Student: The target is the ATP-dependent Clp protease adapter protein ClpS, from Planctomycetota.

Target sequence: MRRIRLPEQDSTTSVVVTTTRRPGRKQQGKSTRKRQPRYHVILWNDDHHTYQYVIQMMRNLFGHSVEQGFQIATVVDTRGRAICLTTTREHAELKRDQIHAFGRDPLMQDCQGSMSATIEPEPAAD

Starting nanobody, numbered sequentially: DVQLQESGGGLVQAGGSLRLSCAASGSISSFRYIGWWRQAPGKEREFVARILNGGSTKLADSVKGRFTISIDSAENTLALQMNRLKPEDTAVYYCFAVRSDDYWGQGTQVTVSS

Modelled complex:
Amino acid sequence: MRRIRLPEQDSTTSVVVTTTRRPGRKQQGKSTRKRQPRYHVILWNDDHHTYQYVIQMMRNLFGHSVEQGFQIATVVDTRGRAICLTTTREHAELKRDQIHAFGRDPLMQDCQGSMSATIEPEPAAD
Amino acid sequence: DVQLQESGGGLVQAGGSLRLSCAASGSISSFRYIGWWRQAPGKEREFVARILNGGSTKLADSVKGRFTISIDSAENTLALQMNRLKPEDTAVYYCFAVRSDDYWGQGTQVTVSS
Repeated sequence: MRRIRLPEQDSTTSVVVTTTRRPGRKQQGKSTRKRQPRYHVILWNDDHHTYQYVIQMMRNLFGHSVEQGFQIATVVDTRGRAICLTTTREHAELKRDQIHAFGRDPLMQDCQGSMSATIEPEPAAD
Repeated sequence: DVQLQESGGGLVQAGGSLRLSCAASGSISSFRYIGWWRQAPGKEREFVARILNGGSTKLADSVKGRFTISIDSAENTLALQMNRLKPEDTAVYYCFAVRSDDYWGQGTQVTVSS
């Protein structure tokens, strides 16, 4: 687990531990045509969904293990948001939309819909 | 941009109370998640309490029943009321908020003497 020094630690990503390193080093450059920036799919906290809901969603939409899903749920709950996946822009948009369509948590009587997700570009590290 | 400033820390005897405040440079309602973390000497920073922008709260098990978190919308501040303080509550307490990025305050020292 890597963290930037206190107080601005970006430790929200314990499951998908976002080091500041790049995701593997691609050939830079062009890959050398201009390398497309990657995007994080961000799951946001709310009080209308259970850990079980998040775990099941992470398994179904992202192929994460139960353990990875639990860690994502914990980061969302304690840090307000978590990265579910880092991928190409179009794929990230699809995953955000799938989160928005996943539906209500049947275990929460006051739940009226899906959790909220956004995408954001991965910080430039090239 | 966003600046978070804690106040209200200090030295207090075990069993006493303190109230921490966090002032934000922008509207506190702009954060989807705001709360408190703490770091004791030699330990990792740990979660204490948070509020979501819908008003729902959560506290760490170690402080449930003793601490209360609230937002004063009129004063645009986040507060942490800490009652029945114990020596193990001694730490630097950080205001923490999330919007487009994570924001941390500078921290305020709380010292609980036996």

Every structure here, and every gain, loss or tie, is computed rather than measured.

Is the nanobody's Arg32Gln variant a stronger binder?

Tutor: No, it's predicted to be much weaker. Arg32, in the binder's CDR1 loop, rests against target Trp44 and hydrogen bonds to target Ser116. Glutamine is shorter and uncharged, so it may not maintain that arrangement, but the variant has no reliable pose to inspect.

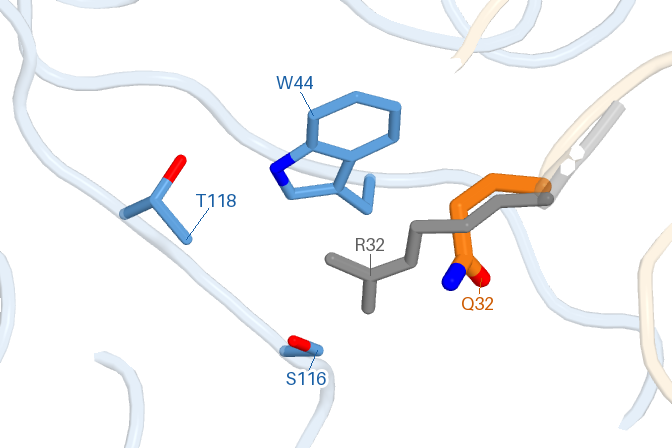
Arg32Gln laid onto the earlier pose, with the old side chain gray, the new one orange, and target Trp44, Ser116 and Thr118 blue. These views use one predicted model apiece and draw its polar contacts as dashes; a bond that most other predictions lack is treated as absent in the text.

Student: Would you expect Asp101Phe to loosen the binder's hold?

Tutor: Yes, the modelled hold loosens greatly. Asp101 in CDR3 only grazes target Arg81, and the phenylalanine variant cannot be placed with confidence. So slight a contact doesn't explain so large a loss.

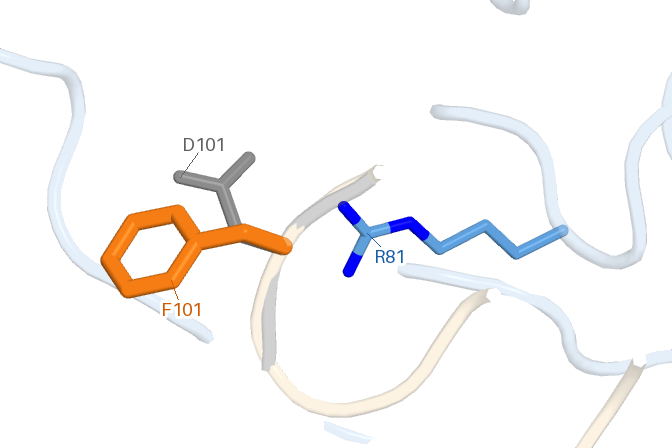
Asp101Phe laid onto the earlier pose, beside target Arg81.

Student: If you tried Val98Glu, what would you anticipate for binding?

Tutor: A steep predicted decline. Val98 in CDR3 nestles against target Trp44 and Arg81. Glutamate could in principle pair with that arginine, yet no convincing complex emerges. A charge is probably costly where a small nonpolar side chain sits against an aromatic ring.

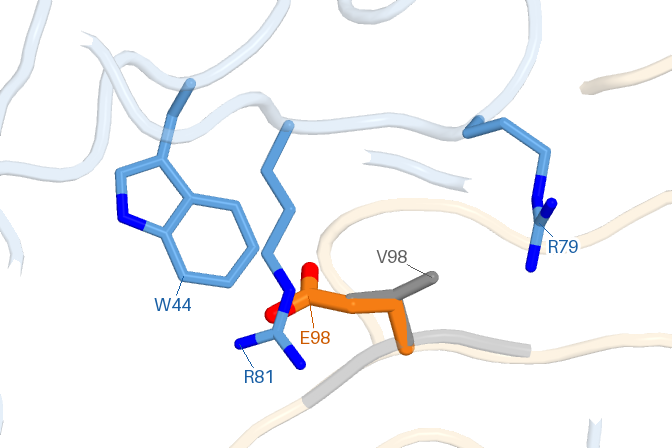
Val98Glu overlaid on the earlier pose, with target Trp44, Arg79 and Arg81.

Student: How would you characterise the impact of Ser56Asn on the bound state?

Tutor: The computed bound state is strongly destabilised. Ser56 in CDR2 touches target Asp47 and hydrogen bonds to it. Asparagine can also donate hydrogen bonds, but its larger amide may not fit where the hydroxyl does. Its own contacts are uncertain.

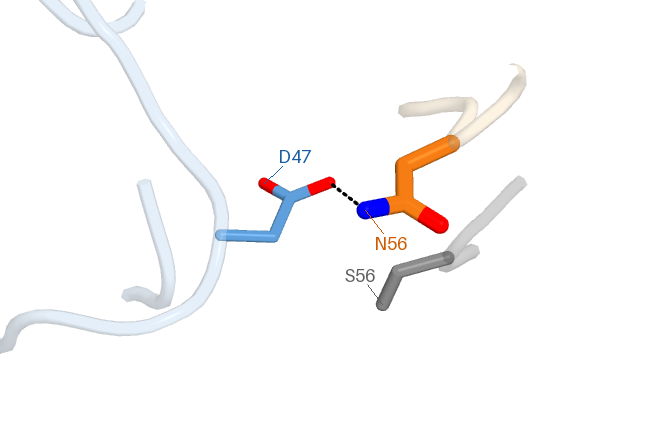
Ser56Asn beside target Asp47.

Student: Does Arg32Tyr make a stronger binder?

Tutor: No, a far weaker one is predicted. An aromatic ring might seem a natural partner for target Trp44, but no dependable pose supports that. Perhaps the rigid ring cannot reproduce arginine's combined contact with target Trp44 and Ser116.

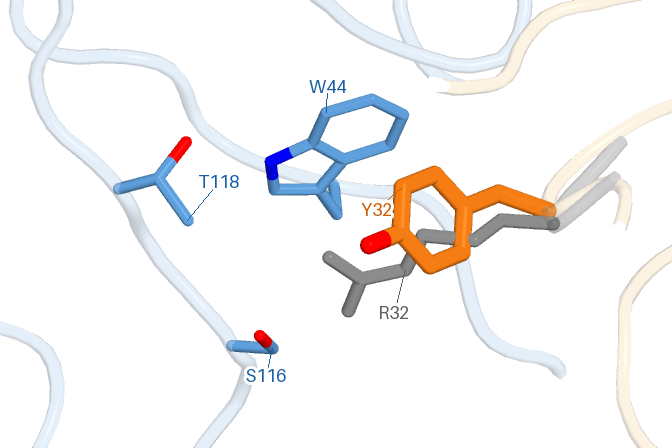
Arg32Tyr laid onto the earlier pose, near target Trp44, Ser116 and Thr118.

Student: Would Arg32Lys loosen the hold?

Tutor: Yes, it's expected to loosen, though less than with glutamine or tyrosine. Lysine keeps the positive charge and a long flexible chain, which may soften the loss. Still, its placement is uncertain, suggesting that charge alone doesn't replace arginine's contacts.

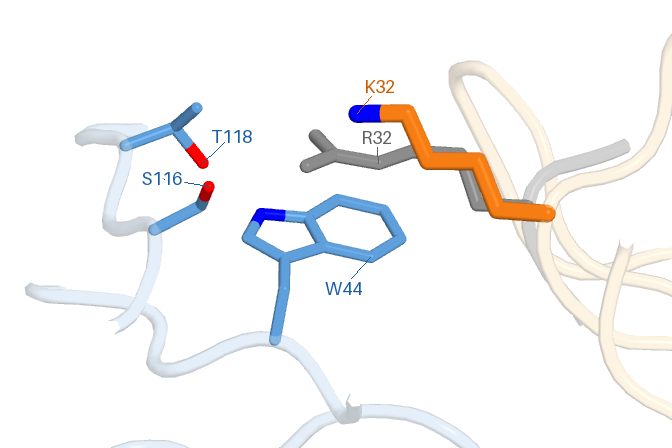
Arg32Lys with target Trp44, Ser116 and Thr118.

Student: What outcome would you anticipate from Asp102Asn?

Tutor: A large decline in predicted binding. Asp102 in CDR3 forms salt bridges with target Arg79 and Arg81. Asparagine has almost the same shape without the charge, and the variant lacks a trustworthy pose, so the negative charge seems to be what matters.

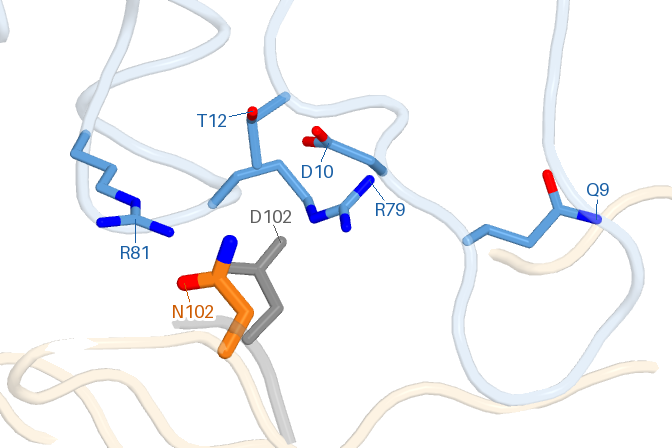
Asp102Asn overlaid on the earlier pose, with target residues including Arg79 and Arg81.

Student: How does Arg32Asp affect the bound state?

Tutor: It's heavily destabilised in the prediction, with no clear binding arrangement. Aspartate reverses the charge and shortens the side chain, plausibly giving up the bond to target Ser116. The starting sequence remains the working design.

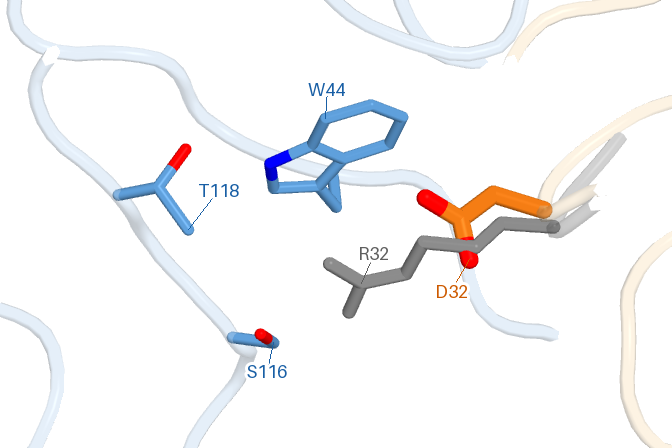
Arg32Asp laid onto the earlier pose, near target Trp44, Ser116 and Thr118.

Student: Is the Tyr33Thr variant a stronger binder?

Tutor: Yes, it's predicted to be much stronger, and it becomes the working design. Tyr33 in CDR1 hydrogen bonds to the backbone of target Asp77 and Thr78, and lies across target Thr78, Arg79 and Gly80. Threonine keeps only the Gly80 contact, while binder Arg50 gains a hydrogen bond to the backbone of target Asp77.

My inference is that the smaller side chain lets neighbouring residues settle better against this stretch of the target. A residue can make many contacts and still not be the best fit.

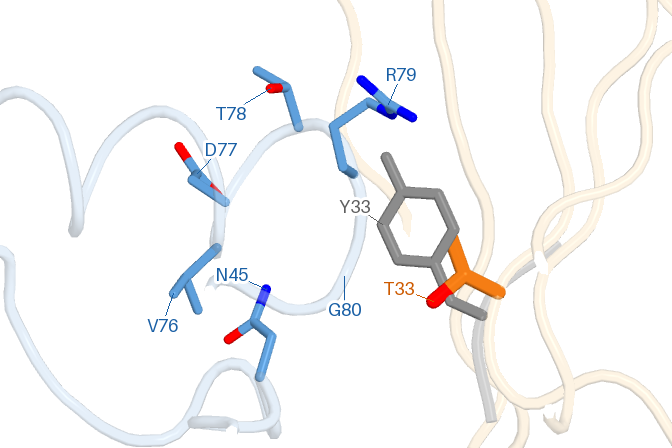
Tyr33Thr with target residues including Asp77, Thr78, Arg79 and Gly80.

Student: Would you expect Ser56Lys to loosen this new working design's hold?

Tutor: Yes, the modelled hold loosens sharply. Lysine still touches target Asp47, but serine's hydrogen bond is gone and no salt bridge replaces it. Together with the asparagine result, this suggests that a short, well-placed hydroxyl suits the spot better than a longer side chain, even one of complementary charge.

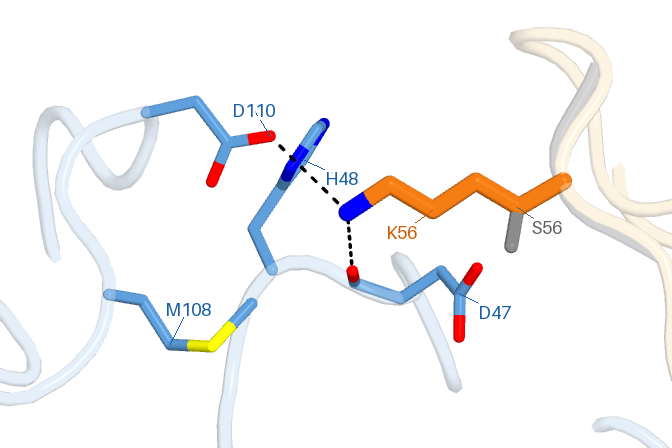
Ser56Lys with the old binder laid onto the new pose, near target Asp47, His48, Met108 and Asp110.

Student: If you tried Arg50Thr, what would you anticipate?

Tutor: A severe decline in computed binding. Arg50 in CDR2 forms salt bridges with target Asp47 and Asp77, besides its bond to the Asp77 backbone. Threonine is neutral and probably too short to span them, and the variant finds no convincing placement.

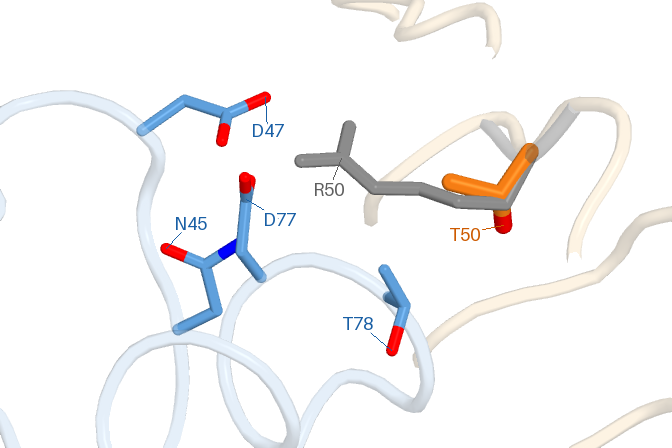
Arg50Thr overlaid on the earlier pose, with target Asn45, Asp47, Asp77 and Thr78.

Student: How would you characterise the impact of Arg50Lys?

Tutor: The predicted bound state is greatly destabilised, and its geometry is unresolved. Lysine preserves the charge, so the site seems to need more than that. Arginine's flat guanidinium group donates hydrogen bonds over a wider span than lysine's single amine, which suits two carboxylates and a backbone carbonyl.

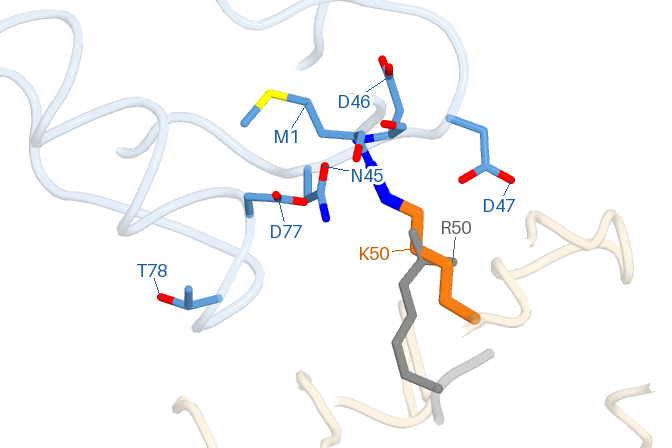
Arg50Lys with target residues including Asp46, Asp47 and Asp77.

Student: Does the Asp102Ile variant bind more strongly?

Tutor: No, it's expected to bind far more weakly. In the working design, Asp102 pairs with target Arg81. Nonpolar isoleucine cannot form that salt bridge, and no reliable complex results. As with asparagine, the lost charge is the likely cause.

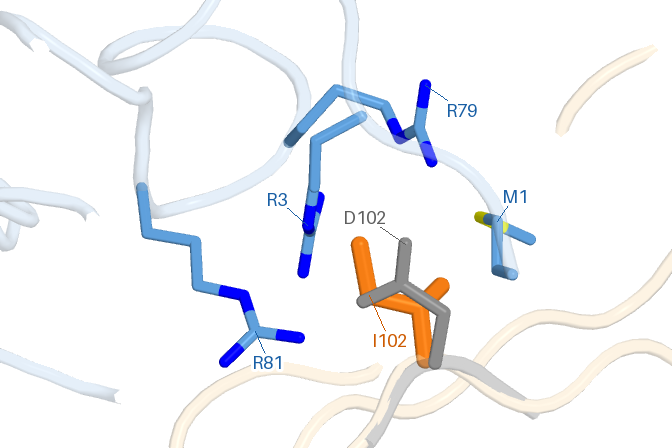
Asp102Ile laid onto the earlier pose, with target Met1, Arg3, Arg79 and Arg81.

Student: Would you expect Arg32Asn to loosen the hold?

Tutor: No, it tightens the predicted hold, and it joins Tyr33Thr in the working design. With Thr33 present, Arg32 leans on target Trp44 but no longer bonds to target Ser116. Asparagine keeps the Trp44 contact, so the contacts at this position don't explain the gain.

Arginine may be easier to replace once that hydrogen bond is gone. However, the glutamine, tyrosine, lysine and aspartate variants all carry Tyr33, so we can't separate a preference for asparagine from the influence of its neighbour.

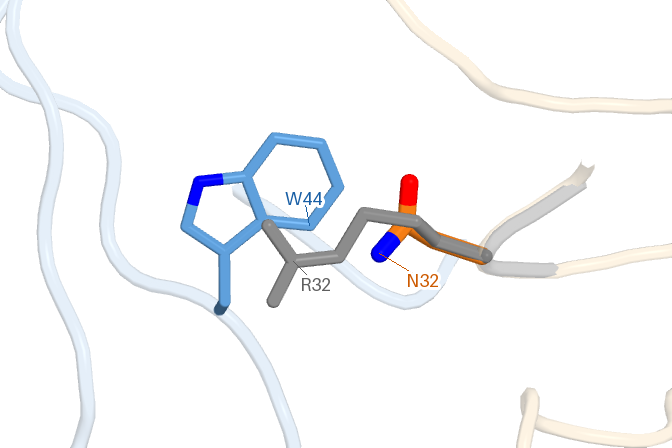
Arg32Asn with the old binder laid onto the new pose, beside target Trp44.

Student: What would you anticipate from Arg99Ser?

Tutor: Essentially no change in predicted binding. Arg99 in CDR3 hydrogen bonds to target Arg81 through its own backbone, and serine does the same, which probably explains the tolerance. Binder Thr33 gains a bond to the backbone of target Arg79 without any clear benefit. The working design keeps Arg99.

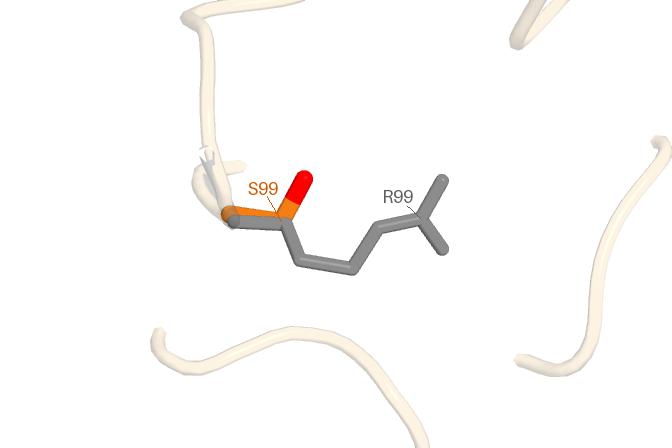
Arg99Ser, with no target residue near enough to be drawn.

Student: What does Arg50Tyr do to the bound state?

Tutor: The modelled bound state is strongly destabilised, leaving no credible pose. Tyrosine is large and can hydrogen bond, but it cannot replace the salt bridges to target Asp47 and Asp77. Alongside threonine and lysine, it points to a need for both arginine's charge and its shape.

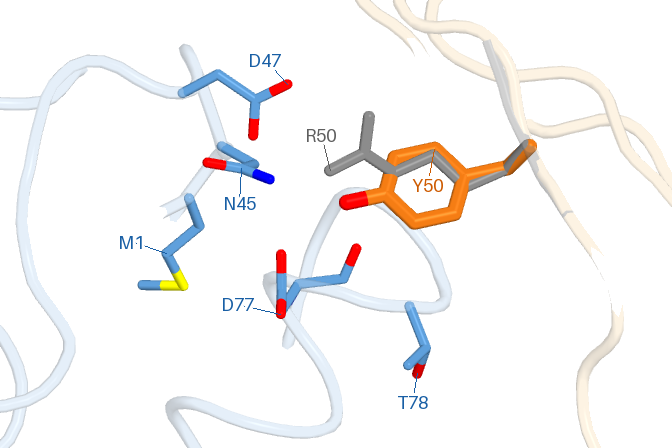
Arg50Tyr overlaid on the earlier pose, with target residues including Asp47 and Asp77.

Student: Which design comes out best overall?

Tutor: The one carrying the mutations Tyr33Thr and Arg32Asn. It's predicted to bind much better than the starting nanobody, with moderate confidence in the modelled interface.

Final sequence: DVQLQESGGGLVQAGGSLRLSCAASGSISSFNTIGWWRQAPGKEREFVARILNGGSTKLADSVKGRFTISIDSAENTLALQMNRLKPEDTAVYYCFAVRSDDYWGQGTQVTVSS

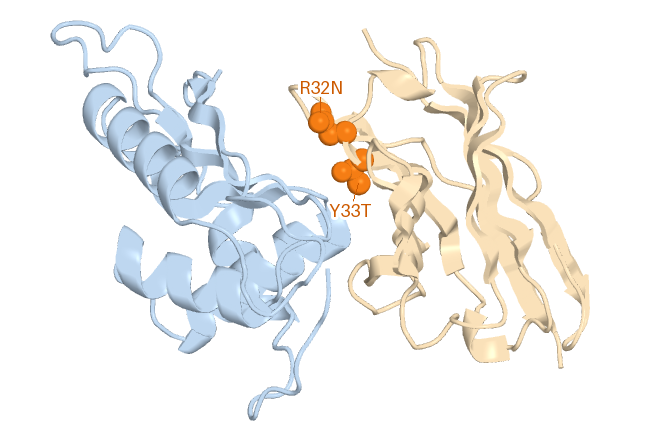
The whole final complex, with the target pale blue, the binder pale orange, and the side chains from Arg32Asn and Tyr33Thr as orange spheres.

Student: So what does this target want from a binder?

Tutor: The predictions favor precise partners for two charged patches. Target Asp47 and Asp77 are met by binder Arg50, which bridges both, with Ser56 offering a small hydroxyl to the first and Lys58 a salt bridge to the second. Target Arg79 and Arg81 are met by the negative charge of binder Asp102, while the backbone at binder positions 99 and 100 also bonds to Arg81.

Around those patches, the predictions favor compact side chains on the binder: Thr33 against target Arg79 and Gly80, nonpolar Val98 against target Trp44 and Arg81, and, with Thr33 in place, Asn32 against target Trp44. The binder's aromatic Trp37, Phe47 and Phe96 cover target Thr78 and Arg79, and its Leu52 lies along target Asn45 to Asp47. No variant tests those four residues or Lys58, so their importance is inferred from contacts alone.

On the binder, the predictions argue against replacing Arg50, even with lysine, and against neutralising Asp102, enlarging Ser56, or putting glutamate at 98 or phenylalanine at 101. At position 33, they favor a small threonine over a bulky tyrosine, even though it makes fewer contacts.